Side-chain requirements for a nanobody directed at ribonuclease VapC

The target is ribonuclease VapC from Nostocales, a member of a family best known as the toxins of bacterial toxin–antitoxin systems.

Target sequence, possibly a single domain of the protein: MRYLLDTNACIVYLNRPMSGVRRRLESLSPSDIAVCSVVKAELFYGAMRSHNPTRTLALQEAFLNNFVSLPFDDQAARIFGTIRAELGTLGTPIGPYDLQIAAIKSGE

Starting binder, a 114-residue nanobody: QVQLVESGGGLVQAGGSLRLSCAASGSDIRDLISGWYRQAPGKQRELVAAINAFGRTEYADSVKGRFTLSRDNAKNTVYLQMNSLKPEDTAVYYCNVFSGLSYWGQGTQVTVSS

The predicted pose of the binder on its target:
């Protein structure tokens, strides 16, 4: 089973040199770690708002490029539509970014 | 590939000081998390001190206030200044660099006699 790295985990890793996230990642092979394009979009937005966007983006990419990258592709888009309709019927919607991440994960 | 070479270990009396060095090649240490682990006989390897790409340092509680981690980006080297050494600090100290993949040095022995 592949470990999917979420936005908060990436932020903790980048900000805290001694963290539970670091220990978790050290115990896994990079080929068992994935990051999706939606998480990357959130991180890159944060980099562009930072004190030093160029430096922050470079560090994010140096970290993220070690892992499997998962796109929000047509398969994920189809799964997204299904999940959104189901959650709407149940009255339990979630934010569109979280739903996109869930759709990518389901296609894995 | 990143290669790491540790130096500076040795035998020292309790209360003394040592400075460990870890020279890196194959990657720019300024962009990586780097630090020091130690392993005493019969124990698991433990993370002692680490510095991230933004220069933030953190320490295990057992060494806080006694050990200082620093980085010289021009020399691509990380240092561990160990002061007020105790017999409990006796271990093999390993330099570690992490960026999704861990790289390890061969270790340097630190022995603190009472």
């Amino acid at each position: 089973m592949r470990y999917l790295l979420d936005t908060n985990a990436c932020i903790v890793y980048l900000n805290r040199p001694m963290s539970g996230v670091r220990r978790r990642l050290e115990s896994l092979s990079p080929s068992d770690i994935a990051v999706c394009s939606v998480v990357k979009a959130e991180l890159f937005y944060g980099a562009m708002r930072s004190h030093n966007p160029t430096r922050t983006l470079a560090l994010q990419e140096a970290f993220l490029n070690n892992f499997v990258s998962l796109p929000f592709d047509d398969q994920a888009a189809r799964i997204f539509g299904t999940i959104r309709a189901e959650l709407g019927t149940l009255g339990t919607p979630i934010g569109p970014y979280d739903l996109q991440i869930a759709a990518i994960k389901s296609g894995e | 590939q990143v290669q790491l070479v540790e130096s500076g270990g040795g035998l020292v009396q309790a209360g003394g000081s040592l400075r460990l060095s870890c020279a890196a090649s194959g990657s720019d240490i300024r962009d990586l998390i780097s630090g020091w682990y130690r392993q005493a006989p019969g124990k698991q390897r433990e993370l002692v001190a680490a510095i991230n790409a933004f220069g933030r340092t953190e320490y295990a509680d057992s060494v806080k206030g006694r050990f200082t981690l620093s980085r010289d980006n021009a020399k691509n080297t990380v240092y561990l200044q160990m002061n007020s050494l105790k017999p409990e600090d006796t271990a093999v100290y390993y330099c570690n660099v992490f960026s999704g993949l861990s790289y390890w040095g061969q270790g340097t022995q630190v022995t603190v006699s009472s």

Residues are numbered sequentially along each chain, without an antibody numbering scheme. The site on the target comprises a loop from Arg16 to Met18, flanking helical residues including Tyr13, Arg22 and Glu26, and a helical stretch from Arg55 to Asn66. All structures, and all judgements of whether a mutation helps binding, are computed rather than measured. Each round mutates the parent, meaning the best binder design so far.

(1) Under R30E, predicted binding to the target is essentially unaffected. The binder's Arg30, in CDR1, lies against target Arg55 despite their like charges and forms a backbone hydrogen bond to it. Glutamate keeps that bond and removes the repulsion, but it loses the packing and forms no salt bridge, so gain and loss may cancel. The parent is retained.

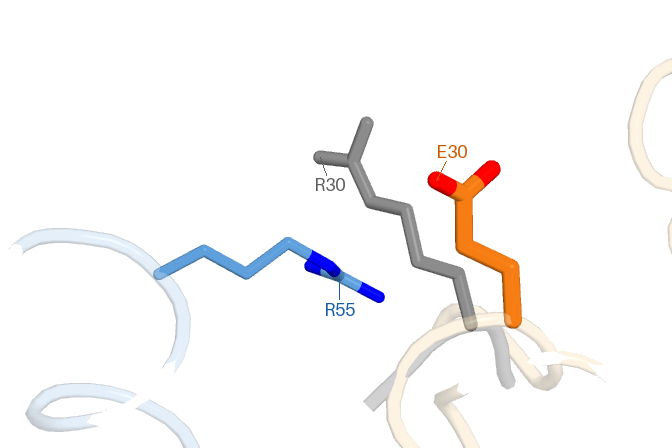
R30E beside target Arg55, with the old side chain in gray, the new one in orange and target residues in blue. Only one of the repeated predictions is pictured each time, with dashes for its possible hydrogen bonds; some don't hold up in repeat predictions, and the text doesn't count them.

(2) The thing to know about G100S is that it weakens the modelled interaction. Gly100, in the binder's CDR3, only grazes target Pro30, Asn66 and Phe67. Serine sits more closely against Pro30 and Asn66, while binder Ile33 and Phe54 gain contact with target Arg22 and Thr56, respectively. These added contacts do not explain the decline, and glycine stays.

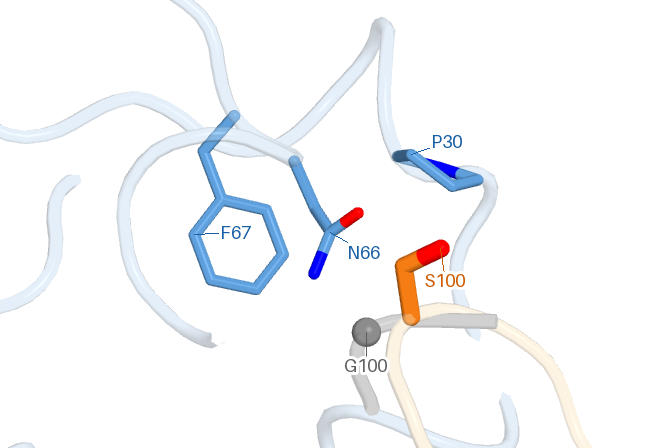
G100S with target Pro30, Asn66 and Phe67.

(3) With the parent as the baseline, F98I greatly lowers predicted affinity. The binder's Phe98, in CDR3, rests against target Tyr13, Arg22, Leu25 and Glu26. The variant cannot be placed reliably on the target, so its contacts are unknown, but a shorter, branched side chain plausibly fails to span the surface that the ring covers. The mutation is discarded.

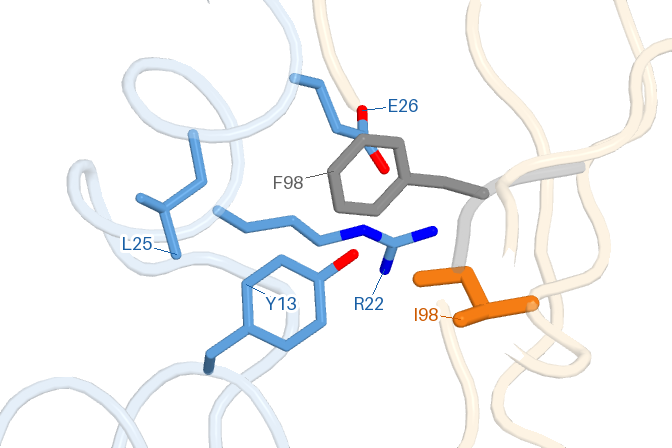
F98I with target Tyr13, Arg22, Leu25 and Glu26.

(4) The expected effect of A50S on affinity is strongly detrimental. In the binder's CDR2, Ala50 lies against target Pro17 and Met18. No dependable model of the variant complex emerges, so it is only an inference that a hydroxyl is poorly accommodated beside these nonpolar side chains. Alanine is kept.

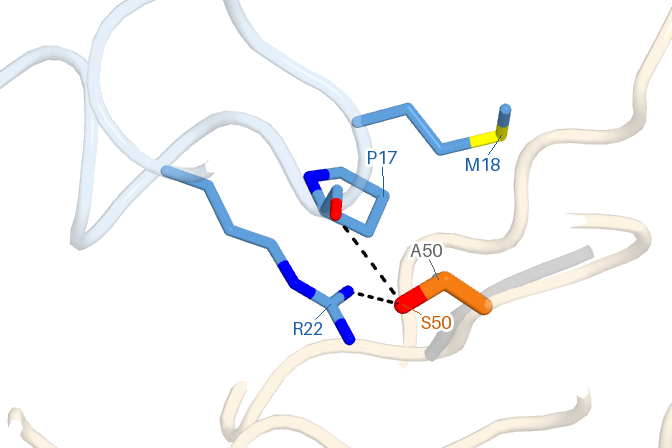
A50S with target Pro17, Met18 and Arg22.

(5) R56E is predicted to leave the binder holding the target less tightly. Binder Arg56, in CDR2, contacts target Arg16 and Pro17, bringing two positive charges together. Reversing the charge might seem a remedy, but the variant has no well-defined binding geometry and is set aside. The arginine's packing may be worth more than the repulsion costs.

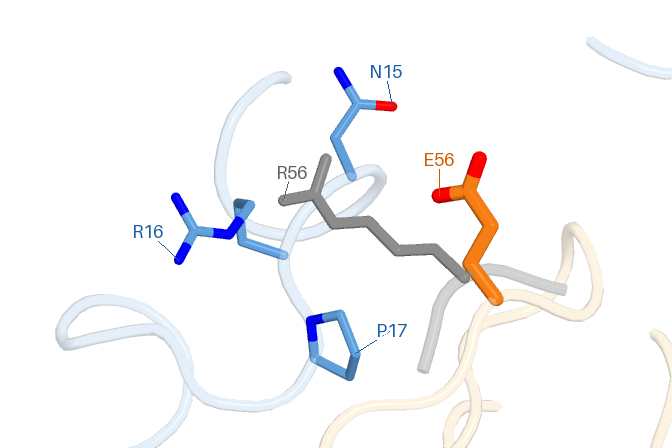
R56E with target Asn15, Arg16 and Pro17.

(6) The N96D variant looks, in prediction, like a far worse binder than the parent. Asn96, in the binder's CDR3, hydrogen-bonds to target Arg22. Aspartate could in principle pair with that arginine, but it also brings negative charge toward target Glu26 and is costlier to remove from water. Both explanations are tentative because the variant's placement is uncertain. Asparagine remains.

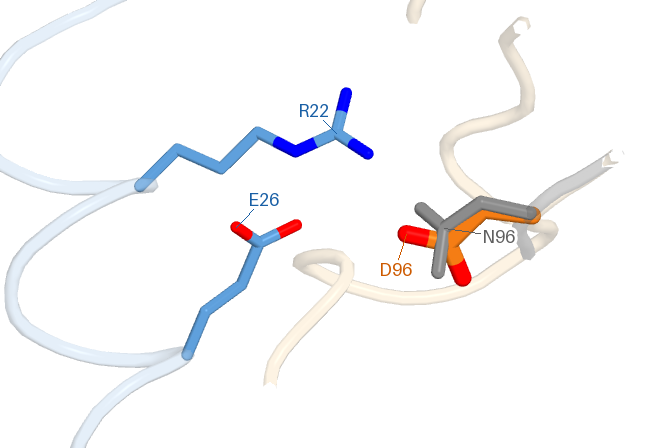
N96D, superimposed on the parent's pose, with target Arg22 and Glu26.

(7) Under F54M, computed binding is about the same. The binder's Phe54, in CDR2, lies on target Leu14 and Leu59, whereas methionine meets target Asn15 instead. The neighbouring binder residue Ala53 also loses its backbone hydrogen bond to target Arg55. The interface appears to absorb this rearrangement, and the parent stands.

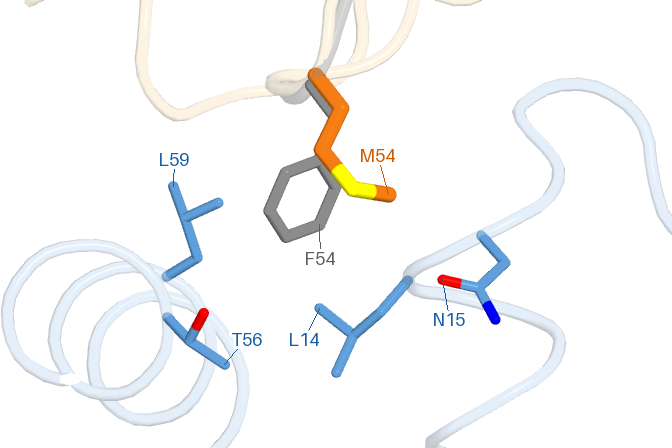
F54M with target Leu14, Asn15, Thr56 and Leu59.

(8) The main point about F54W is that it leaves the predicted interaction much as it was. The larger ring keeps contact with target Leu59 and exchanges Leu14 for Arg55 and Thr56. Together with round 7, this suggests that binder position 54 accepts several large hydrophobic side chains, each finding its own partners. Phenylalanine is retained.

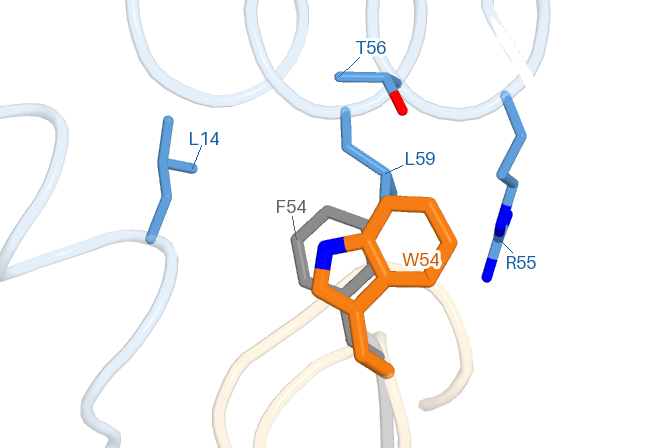
F54W with target Leu14, Arg55, Thr56 and Leu59.

(9) Relative to the parent, D31L/S99N raises predicted affinity. In CDR1, binder Asp31 forms a salt bridge with target Arg55 and touches Leu59; leucine gives up the bridge for nonpolar contact with target Ala58 and Leu59. In CDR3, Asn99 preserves the serine's backbone hydrogen bond to target Asn66 and adds hydrogen bonds to that residue and to the backbone of target Ala62. Binder Arg71, in the framework, also comes near the like charge of target Arg55. Better hydrophobic matching and the amide's longer reach may both help, but neither mutation is tested alone. The double mutant becomes the parent.

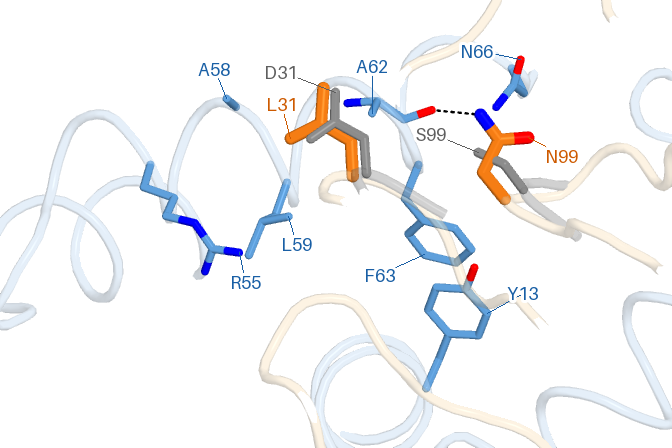
D31L/S99N with target residues including Arg55, Ala58, Leu59, Ala62 and Asn66.

(10) The expected effect of R30E on the new parent's affinity is beneficial. Here binder Arg30 makes only glancing contact with target Arg55 and Leu59, while glutamate forms both a backbone hydrogen bond and a salt bridge with Arg55. The same mutation is neutral in round 1, when binder Asp31 already pairs with that arginine, so removing the aspartate may have freed it for a new partner. R30E is carried forward.

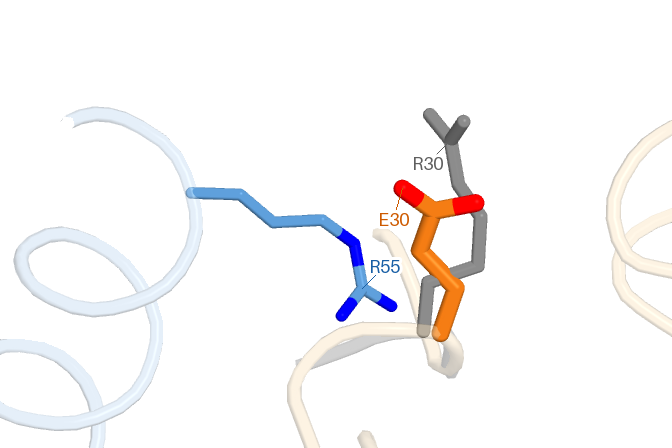
R30E with target Arg55.

(11) A50T/N52H is predicted to leave the binder attached far less tightly. In CDR2, threonine keeps the alanine's contact with target Met18 but loses Pro17. Histidine still touches target Pro17 but lacks the hydrogen bonds from binder Asn52 to the backbone of target Leu14 and Asn15. The disturbance spreads: binder Ser102 replaces Tyr37 as the hydrogen-bond partner of target Glu26, and binder Leu47 parts from target Arg22. The larger residues may fit poorly against the loop, although their effects cannot be separated. Neither is kept.

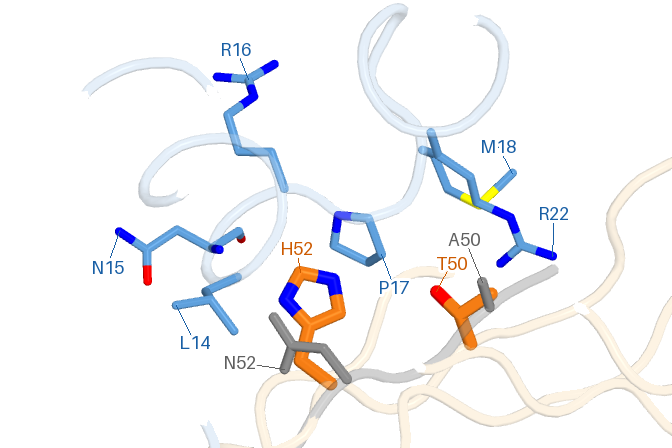
A50T/N52H with target Leu14 through Met18 and Arg22.

(12) The N52S variant is modelled as a worse binder than the parent. Serine touches target Asn15 and Pro17 but is apparently too short to reproduce the asparagine's bonds to the target backbone. Binder Phe54 gains contacts, while binder Leu47 and Arg56 lose theirs with target Arg22 and Pro17, respectively. Since both histidine and serine forfeit the backbone bonds, the geometry of the amide seems to matter. Asn52 stays.

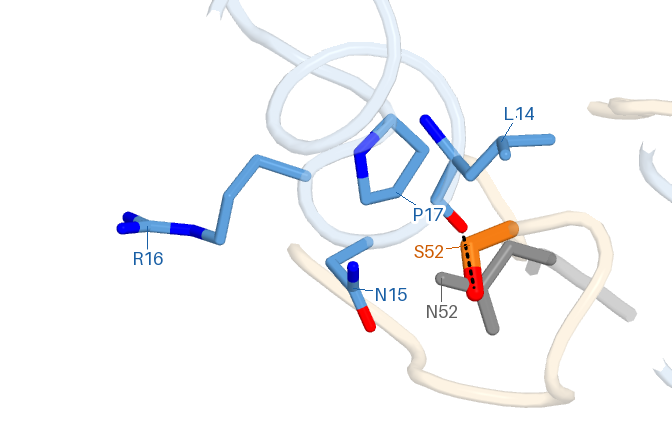
N52S with target Leu14, Asn15, Arg16 and Pro17.

(13) Under A53G/L101I, predicted binding is effectively unchanged. Glycine at binder position 53 keeps the backbone hydrogen bond to target Arg55 and loses the alanine's contact with Leu59. In CDR3, isoleucine maintains the leucine's contact with target Pro30 and also reaches Asn66. This round alone cannot distinguish two neutral mutations from two that offset each other, and the pair is not adopted.

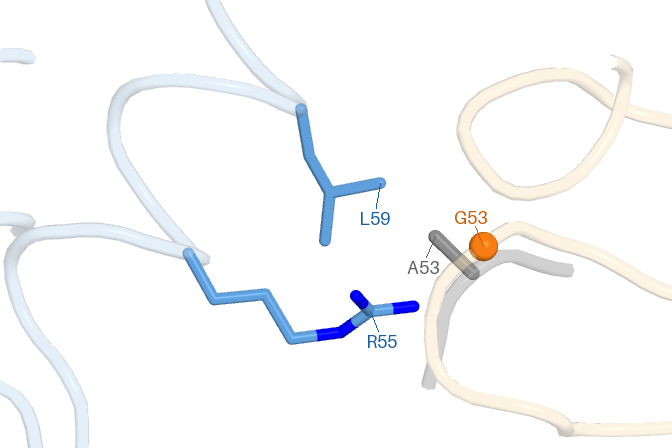
A53G with target Arg55 and Leu59.

(14) The central finding for Y59W/F98L is that it greatly weakens the computed interaction. Binder position 59, in CDR2, only brushes target Met18 with either side chain. Leucine at position 98 retains target Tyr13 and Arg22 but no longer reaches Leu25 or Glu26. Elsewhere, binder Gly100 gains a backbone hydrogen bond to target Tyr13, and binder Glu58 loses its packing against target Arg16. Round 3 makes loss of the phenyl ring the likelier cause, though a contribution from Y59W cannot be excluded. The parent is unchanged.

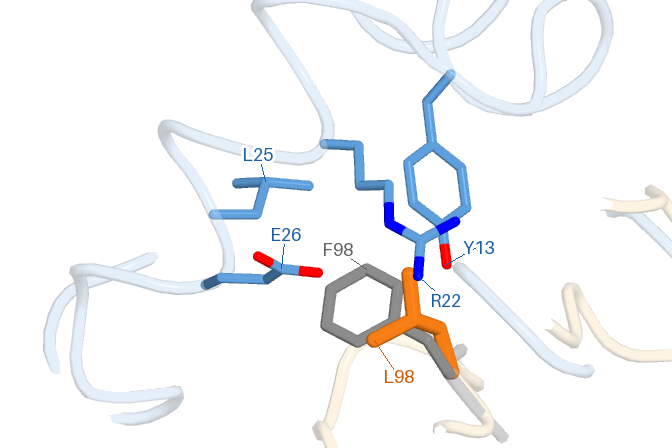
F98L with target Tyr13, Arg22, Leu25 and Glu26.

(15) With the parent as the reference, A53G alone keeps predicted affinity at baseline. Again the backbone hydrogen bond to target Arg55 survives and the contact with target Leu59 disappears. The methyl group thus seems dispensable, which implies that L101I has little effect in round 13. Alanine remains in the parent.

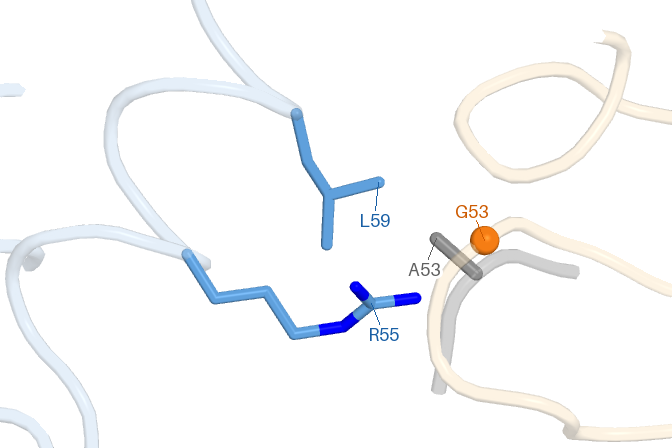
A53G beside target Arg55 and Leu59.

(16) The computed effect of E30Y/A53W on affinity is severely detrimental. Binder Tyr30 loses the glutamate's salt bridge and backbone hydrogen bond to target Arg55, and merely skims Leu59. Binder Trp53 keeps the alanine's interactions and adds contact with target Leu14, while binder Arg56 no longer rests on target Arg16. A cost for losing the charge pair agrees with round 10, but the bulk of tryptophan may also contribute. Both mutations are dropped.

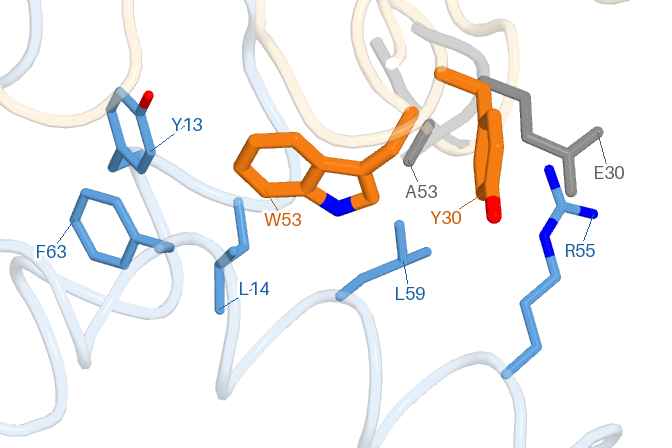
E30Y/A53W with target Tyr13, Leu14, Arg55, Leu59 and Phe63.

(17) In prediction, the F98S variant looks like a worse binder than the parent. Serine replaces the ring's broad packing with hydrogen bonds to target Tyr13. Binder Gly100 and Ser102 gain hydrogen bonds to target Tyr13 and Glu26, respectively, while binder Leu47 loses contact with target Arg22. The new polar bonds may compensate in part, which would explain a smaller decline than those of rounds 3 and 14. Phenylalanine is kept.

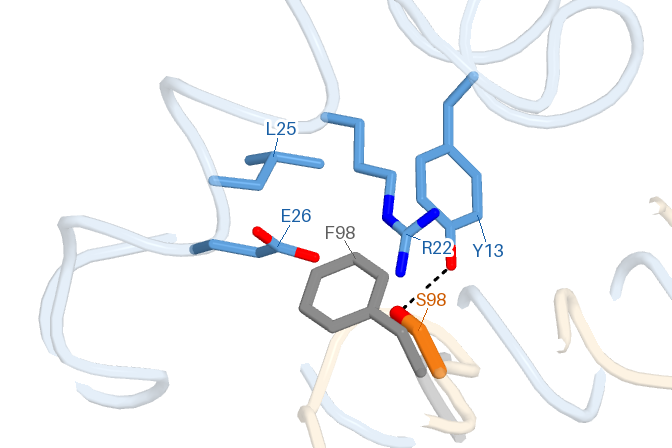
F98S with target Tyr13, Arg22, Leu25 and Glu26.

(18) R56Y is expected to leave the binder gripping the target less tightly. Tyrosine removes the like-charge pairing with target Arg16, but also the close contact with Arg16 and Pro17, and scarcely reaches Asn15 and Pro17. The salt bridge from binder Glu30 to target Arg55 is lost too. As in round 5, relieving the repulsion brings no benefit, perhaps because the long, flexible arginine follows this loop more closely. The parent stands.

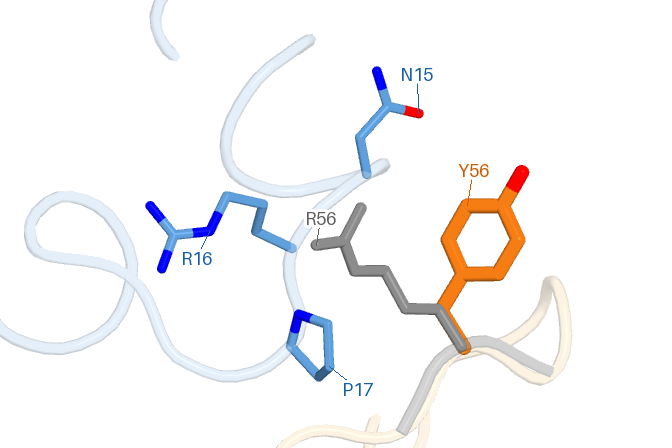
R56Y with target Asn15, Arg16 and Pro17.

(19) Under R56P/N99G, predicted binding is far worse. Proline replaces the arginine's packing with marginal contact at target Asn15 and Pro17. Glycine keeps the backbone hydrogen bond to target Asn66 but has no side chain to bond with Ala62. Binder Asn52 also loses its bond to the backbone of target Asn15, and binder Leu47 its contact with target Arg22. Constraining CDR2 and loosening CDR3 could each be costly, and neither mutation is carried forward.

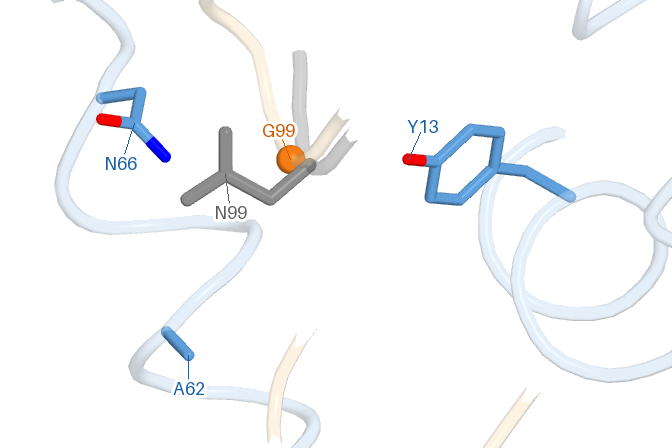
N99G with target Tyr13, Ala62 and Asn66.

The best design overall is R30E/D31L/S99N, assembled in rounds 9 and 10. It is predicted to bind far better than the starting nanobody, although its interface is modelled with only moderate confidence.

Final sequence: QVQLVESGGGLVQAGGSLRLSCAASGSDIELLISGWYRQAPGKQRELVAAINAFGRTEYADSVKGRFTLSRDNAKNTVYLQMNSLKPEDTAVYYCNVFNGLSYWGQGTQVTVSS

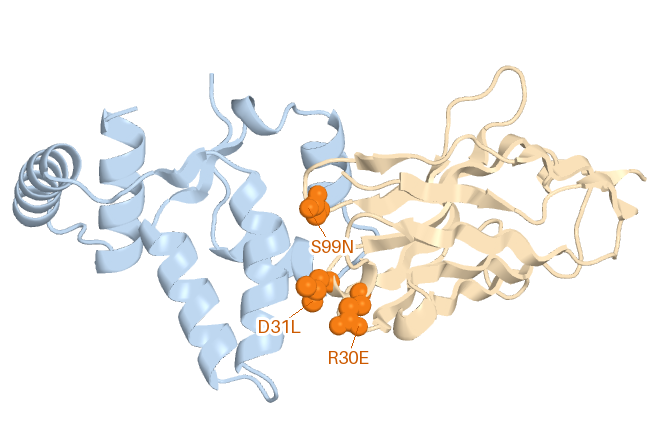
The final complex, with the target in pale blue, the binder in pale orange and the side chains that differ from the start as orange spheres.

Against this target, the predictions favor a binder that engages three neighbouring surfaces. The target patch of Tyr13, Arg22, Leu25 and Glu26 is best served by a phenyl ring at binder position 98 and a neutral amide at 96. The target loop around Pro17 prefers a small nonpolar alanine at binder position 50, an asparagine at 52 to bond with the target backbone, and an arginine at 56 despite the nearby positive charge. Along the target helix from Arg55 to Asn66, the favored combination is a hydrophobic leucine at binder position 31 with a hydrogen-bonding asparagine at 99, and, once these are present, a glutamate at 30 to pair with target Arg55.

Binder position 54 tolerates other large hydrophobic residues, 53 tolerates glycine, and 101 apparently accepts isoleucine. The predictions disfavor smaller side chains at 98, added polarity or bulk at 50, loss of the amide at 52, and serine in place of Gly100. They also argue against introducing an acid merely because a target arginine is close, since this is unfavorable at binder positions 56 and 96 and helps at 30 only when a salt bridge forms in the model.